The target, a chaperone protein from Enterobacterales (possibly a single domain of it): MISREENINFNSVLCLYEALGLDPLHEPAVLINDDLEIYFDEAFEGLEMSCPLIVLPDNSERLQTILSINYASPVTLAVDAERSVLLALYRLPAQSSEEEMLAGLSLFVESVEQLLQEPALRPA

The starting design, a 64-residue minibinder: MTRPELIAERIELYRTRGRERPFALAYDSELGLWFTFDADADDVQPFTTEGLLEHLRARREARQ

The two are predicted to dock like this:
């Protein structure tokens, strides 16, 4: 669809929370299998999803493998500022519709589940 | 377990979880369903992804 379109150009996190009747103070916002926690944040007029995965490995070969996995991944693997946690990230533009935000969330959840099948992303 | 029994089990799981630490949504990959939590009603409802999208639209329209 490319004709005239009225996209939601506002705070994507607030729009999602309001549509679902959710209190923005509730964190985490989304759970995966009562196990992983997804957090939402605004990043330069867009929606950012993040999910802590594992304690950051200190093995150089393992980290290089993680970079290779990231290359092919639809979501980004990153480290937090303290370099303690490896997490998944996904960002949507500020002008995403509610349908696009939910599709993006669904993709993020599926990607996280697939990433955790990788041996380099398991604790053992 | 049958699918209805699994759904009932997950509803209770997420109700218990939400009482302890509130959340907005939970996705269950085995069932392919989203579960919402309403703390005021102590209520958990399952949705397909399409159903959740429809729920979002209805809530938005109701606030206009």
């Amino acid at each position: 669809m490319i004709s005239r379109e009225e996209n939601i150009n506002f705070n994507s996190v607030l729009c999602l929370y309001e549509a679902l009747g959710l209190d923005p103070l509730h964190e985490p916002a989304v759970l995966i299998n009562d196990d992983l926690e997804i957090y939402f944040d605004e990043a330069f007029e867009g929606l950012e999803m993040s999910c802590p995965l594992i304690v950051l490995p200190d093995n150089s070969e393992r980290l290089q493998t993680i970079l290779s996995i990231n290359y092919a991944s639809p979501v980004t693997l990153a480290v937090d500022a303290e370099r303690s946690v490896l997490l998944a990230l996904y960002r949507l533009p500020a002008q995403s519709s509610e349908e696009e935000m939910l599709a993006g969330l669904s993709l993020f959840v599926e990607s996280v589940e697939q990433l955790l099948q990788e041996p380099a992303l398991r604790p053992a | 377990m049958t699918r209805p029994e699994l759904i009932a089990e997950r509803i209770e799981l997420y109700r218990t979880r939400g009482r302890e630490r509130p959340f907005a949504l939970a996705y269950d990959s085995e069932l392919g369903l989203w579960f919402t939590f309403d703390a005021d009603a102590d209520d958990v409802q399952p949705f397909t992804t399409e159903g959740l999208l429809e729920h979002l639209r209805a809530r938005r329209e109701a606030r206009q």

The site centred on a target strand running from Ala29 to Ile32, with which the binder's first strand paired through backbone hydrogen bonds. Beside it lay a hydrophobic surface formed by target Leu20, Leu102, Leu105 and Val109, and around it were loops and acidic residues, including target Asp34, Glu37 and Glu113. All structures and binding effects described here were predicted by computation, and none was measured.

## Step 1: Ser29 to alanine

The first swap put alanine in place of binder Ser29, a loop residue that hydrogen-bonded to target Asn33 through both backbone and side chain. Predicted affinity was essentially unchanged, and the starting design remained the baseline. Alanine kept the backbone bond and rested against target Glu113, which may have offset the loss of the hydroxyl.

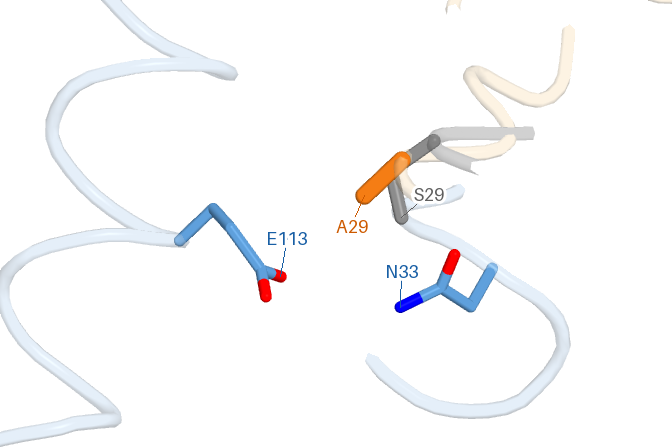
Alanine in place of binder Ser29 near target Asn33 and Glu113, with the old side chain gray, the new one orange and target residues blue. Throughout, dashed lines are the polar contacts of just the one model drawn; the text goes by what most predictions agree on, which may be fewer bonds.

## Step 2: Trp34 to valine

Valine went in place of Trp34, which reached from the binder's second strand to target Leu105, Ser106 and Val109. The variant was a far poorer predicted binder and was dropped. No reliable bound arrangement emerged; valine was probably too small to cover the surface beneath the indole ring.

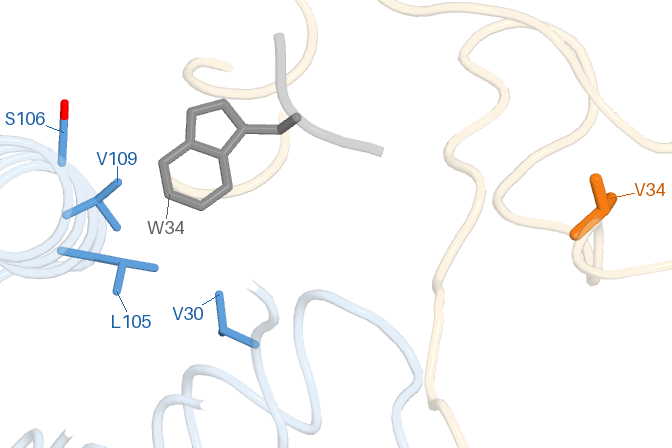
Valine in place of binder Trp34, overlaid on the earlier pose, with target Val30, Leu105, Ser106 and Val109.

## Step 3: Trp34 to glutamine

Glutamine was tried in place of binder Trp34, over the same target helix. Predicted affinity was much lower, so tryptophan stayed. The complex could not be modelled with confidence. Since neither a small hydrophobic residue nor a longer polar one sufficed, this patch seemed to need a broad nonpolar face.

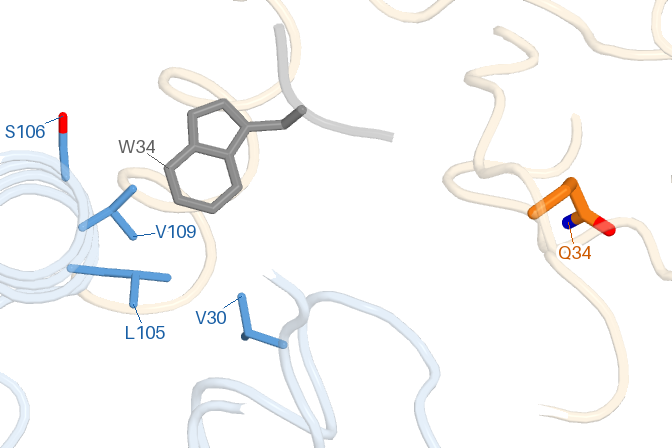
Glutamine in place of binder Trp34, overlaid on the earlier pose, with target Val30, Leu105, Ser106 and Val109.

## Step 4: Ser29 to histidine

This step put histidine in place of binder Ser29, the hydrogen-bonding partner of target Asn33. The predicted effect was strongly negative, and the baseline stood. The binder's placement became uncertain, perhaps because a ring could not fit where serine and alanine had.

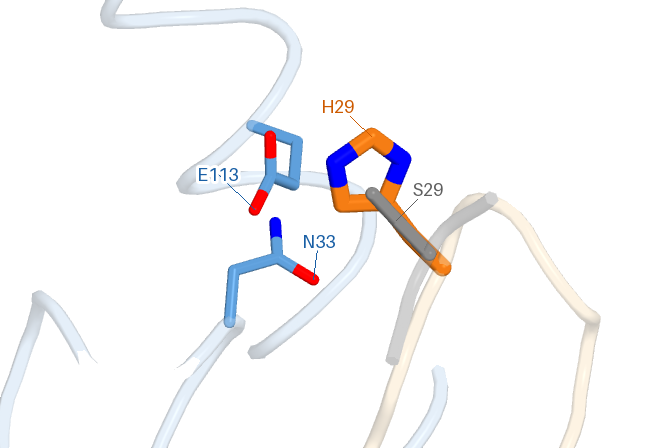
Histidine in place of binder Ser29, overlaid on the earlier pose, with target Asn33 and Glu113.

## Step 5: Leu53 to arginine

In the binder's second helix, arginine went in place of Leu53, which lay against target Glu99 and Leu102. Predicted affinity hardly moved, and the swap was not kept. Arginine found no lasting partner, and binder Leu52 also lost contact with target Leu102, suggesting that this packing contributed little.

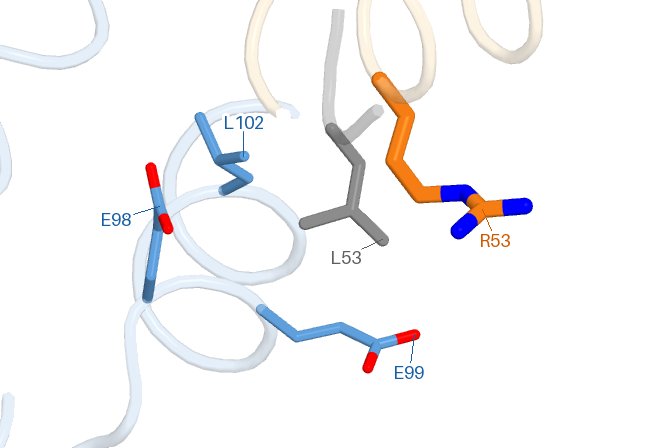
Arginine in place of binder Leu53, with target Glu98, Glu99 and Leu102.

## Step 6: Leu25 to valine

Valine was put in place of binder Leu25, whose side chain touched target Leu20 and Val30 while its backbone paired with target Ala29 and Leu31. The swap was expected to reduce affinity sharply and was discarded. There was no dependable model of the complex. Valine generally suits strands, so its shorter reach into the hydrophobic surface was the likelier problem.

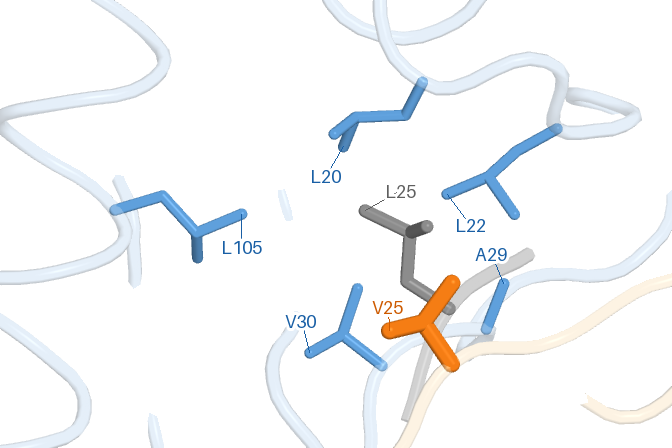
Valine in place of binder Leu25, with target Leu20, Leu22, Ala29, Val30 and Leu105.

## Step 7: Arg21 to lysine

Next came lysine in place of binder Arg21, a loop residue that formed a salt bridge with target Glu37, touched target Pro28 and hydrogen-bonded to the backbone of target Glu27. The predicted effect was neutral, leaving the baseline unchanged. Lysine retained only the salt bridge, so a positive charge may have been enough here.

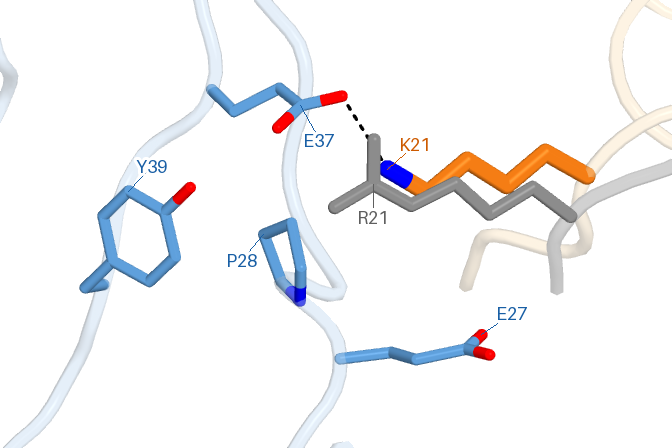
Lysine in place of binder Arg21, with target Glu27, Pro28, Glu37 and Tyr39.

## Step 8: Ser29 to threonine

Threonine went in place of binder Ser29, with its hydrogen bonds to target Asn33. Predicted affinity was much higher, and this variant became the baseline. Threonine preserved those bonds while nestling against target Asn33 and Glu113. Alanine had also reached that glutamate without benefit, so the advantage probably came from combining a hydroxyl with extra packing, in a side chain smaller than histidine.

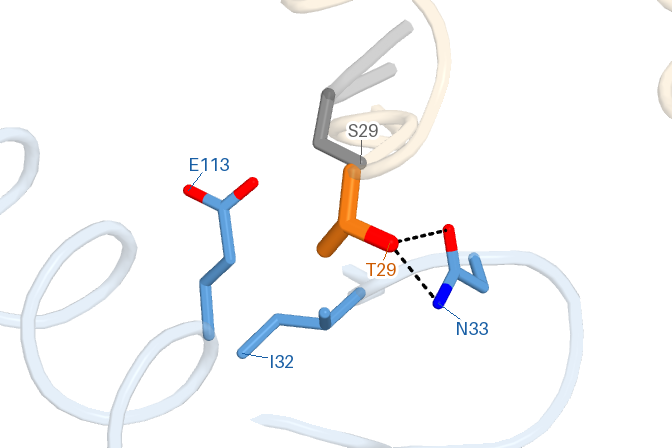
Threonine in place of binder Ser29, with target Ile32, Asn33 and Glu113.

## Step 9: Ala26 to threonine

On the new baseline, threonine was tried in place of binder Ala26, a first-strand residue touching target Leu31. The result was a poorer predicted binder, so alanine stayed. Threonine kept that contact and added a hydrogen bond to the backbone of target Asp34. However, binder Leu13, Tyr14 and Arg17 each lost a packing contact, although Arg17 gained a salt bridge. The added bulk may have disturbed the binder's first helix.

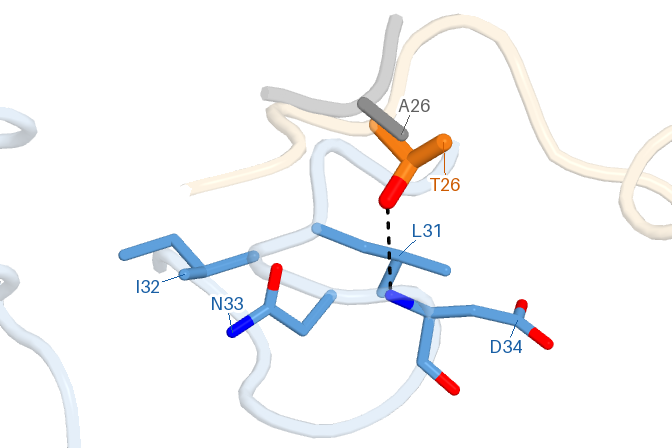
Threonine in place of binder Ala26, with target Leu31, Ile32, Asn33 and Asp34.

## Step 10: Asp28 to leucine

This swap put leucine in place of Asp28, a residue of the binder's first strand that only grazed target Asn33. Its predicted effect was strongly negative, and it was set aside. Leucine settled against that asparagine, while the binder's first helix rearranged its contacts around target Asn33 and Asp34. A hydrophobic group may have been ill suited to this polar loop.

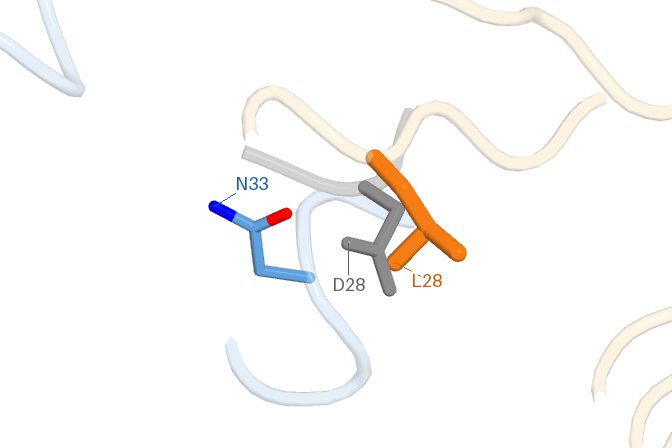
Leucine in place of binder Asp28, with target Asn33.

## Step 11: Phe23 to asparagine

Asparagine went in place of Phe23, which sat in the loop before the binder's first strand and leaned on target Ala29 and Leu31. The variant was a far better predicted binder and became the baseline, carrying Thr29 with it. Asparagine hydrogen-bonded to the backbones of target Asp23 and His26, lay against target Asp23 and Pro28, and paired its own backbone with target Ala29. It seemed to extend the strand pairing while satisfying polar loop groups that a phenyl ring could not.

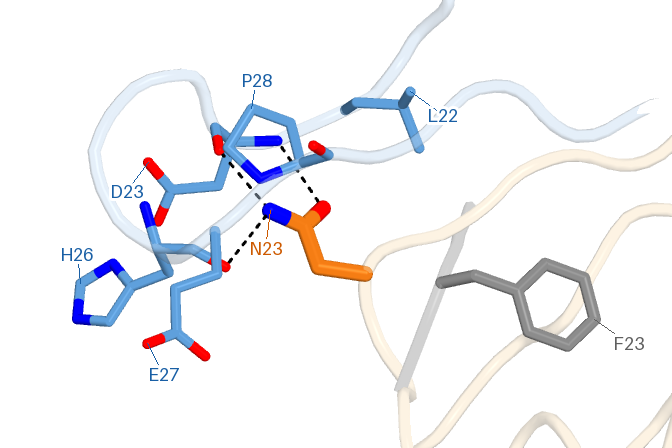
Asparagine in place of binder Phe23, with the old binder overlaid on the new pose beside target Leu22, Asp23, His26, Glu27 and Pro28.

## Step 12: Gly32 to arginine

In the binder's second strand, arginine was put in place of Gly32, which made only glancing contact with target Glu113. Predicted affinity stayed about level, and glycine was retained. Arginine lay along that glutamate and formed a salt bridge, whose value may have been cancelled by the cost of desolvating and ordering a long side chain.

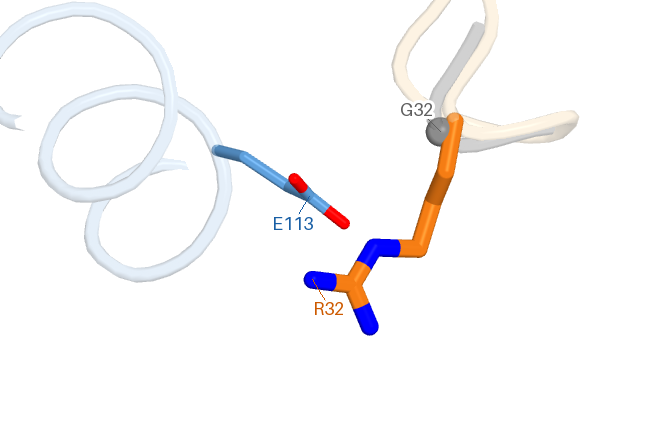
Arginine in place of binder Gly32, with target Glu113.

## Step 13: Thr16 to glutamate

Glutamate was tried in place of Thr16, a residue in the binder's first helix with no consistent target contact. The swap was expected to reduce affinity greatly and was not carried forward. Glutamate found no partner either, yet binder Tyr27 lost its hydrogen bond and packing with target Glu113. Local contacts did not explain the result, though repulsion from the acidic target was one possibility.

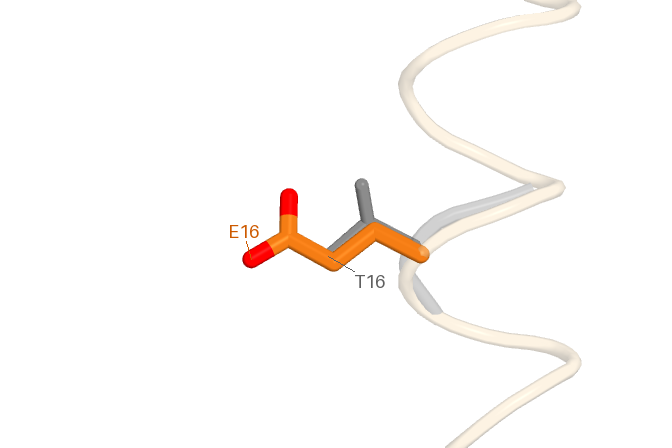
Glutamate in place of binder Thr16, with no target residue near enough to be drawn.

## Step 14: Thr49 to isoleucine

Isoleucine went in place of Thr49, which brushed target Ser106 and Glu110 from the binder's second helix. Predicted affinity was far lower, and the baseline held. Isoleucine merely skimmed target Ser106, while binder Asn23 lost its hydrogen bonds to the target loop. The swap may have shifted how the whole binder sat.

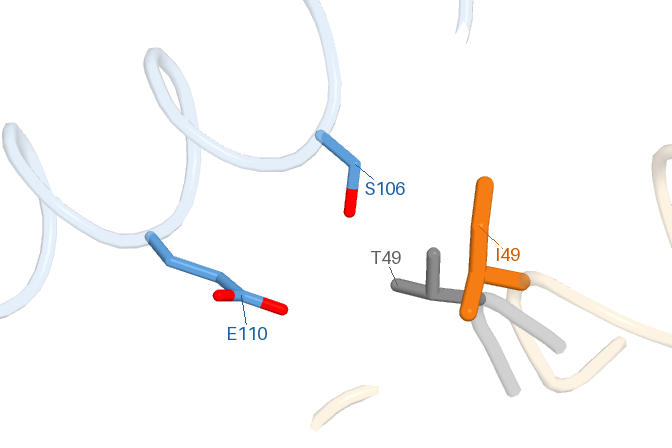
Isoleucine in place of binder Thr49, with target Ser106 and Glu110.

## Step 15: Asn23 to serine

This step put serine in place of binder Asn23, which bonded to the backbones of target Asp23, His26 and Ala29. A much poorer predicted binder resulted, so asparagine stayed. Serine made none of those bonds and touched target Leu31 instead, as phenylalanine had. Polarity alone appeared insufficient without the amide's reach and geometry.

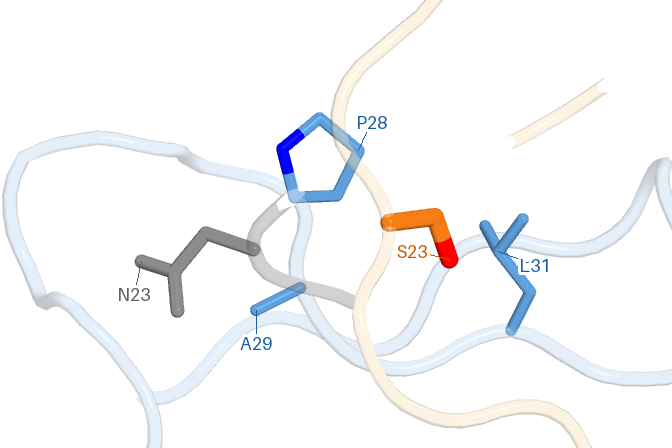
Serine in place of binder Asn23, with the old binder overlaid on the new pose beside target Pro28, Ala29 and Leu31.

## Step 16: Leu56 to tyrosine

Tyrosine was put in place of Leu56, which met target Leu20 from the binder's second helix. The predicted effect was negative, and leucine was kept. Tyrosine maintained that contact and also reached target Gly21, so the contacts offered no clear explanation.

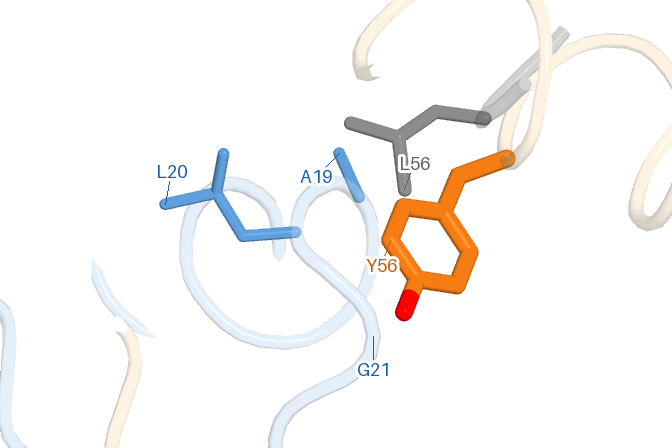
Tyrosine in place of binder Leu56, with target Ala19, Leu20 and Gly21.

## The resulting design

The best design, a far better predicted binder than the start, carried threonine in place of Ser29 and asparagine in place of Phe23: MTRPELIAERIELYRTRGRERPNALAYDTELGLWFTFDADADDVQPFTTEGLLEHLRARREARQ

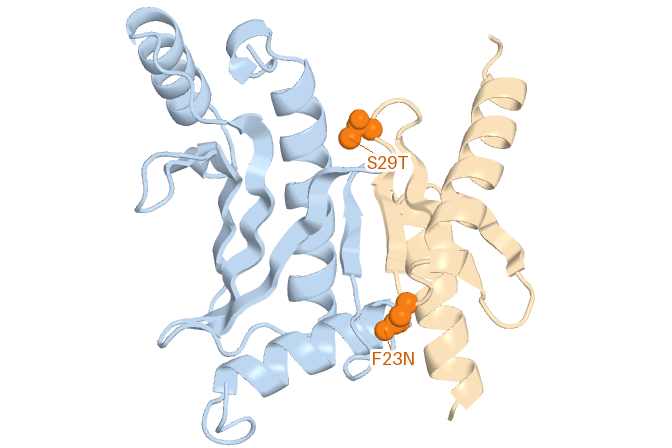
The whole final complex, with the target pale blue, the binder pale orange and side chains that differ from the start as orange spheres.

The predictions favored a binder strand paired with the target's through the backbones of binder Leu25 and Tyr27, with a compact hydrogen-bonding residue at each end: asparagine at binder position 23 for the target's loop backbone, and threonine at binder position 29 for target Asn33. Over the hydrophobic surface, they favored the reach of binder Leu25 and the broad ring of binder Trp34. Either arginine or lysine served opposite target Glu37, while arginine at binder position 32 or 53 brought no predicted gain.

They disfavored shrinking those hydrophobic anchors, histidine at binder position 29, and the bulkier residues tried at binder positions 26 and 56. They also argued against treating marginal positions as free to change: hydrophobic replacements for binder Asp28 and Thr49, and a negative charge at binder position 16, each greatly lowered predicted affinity.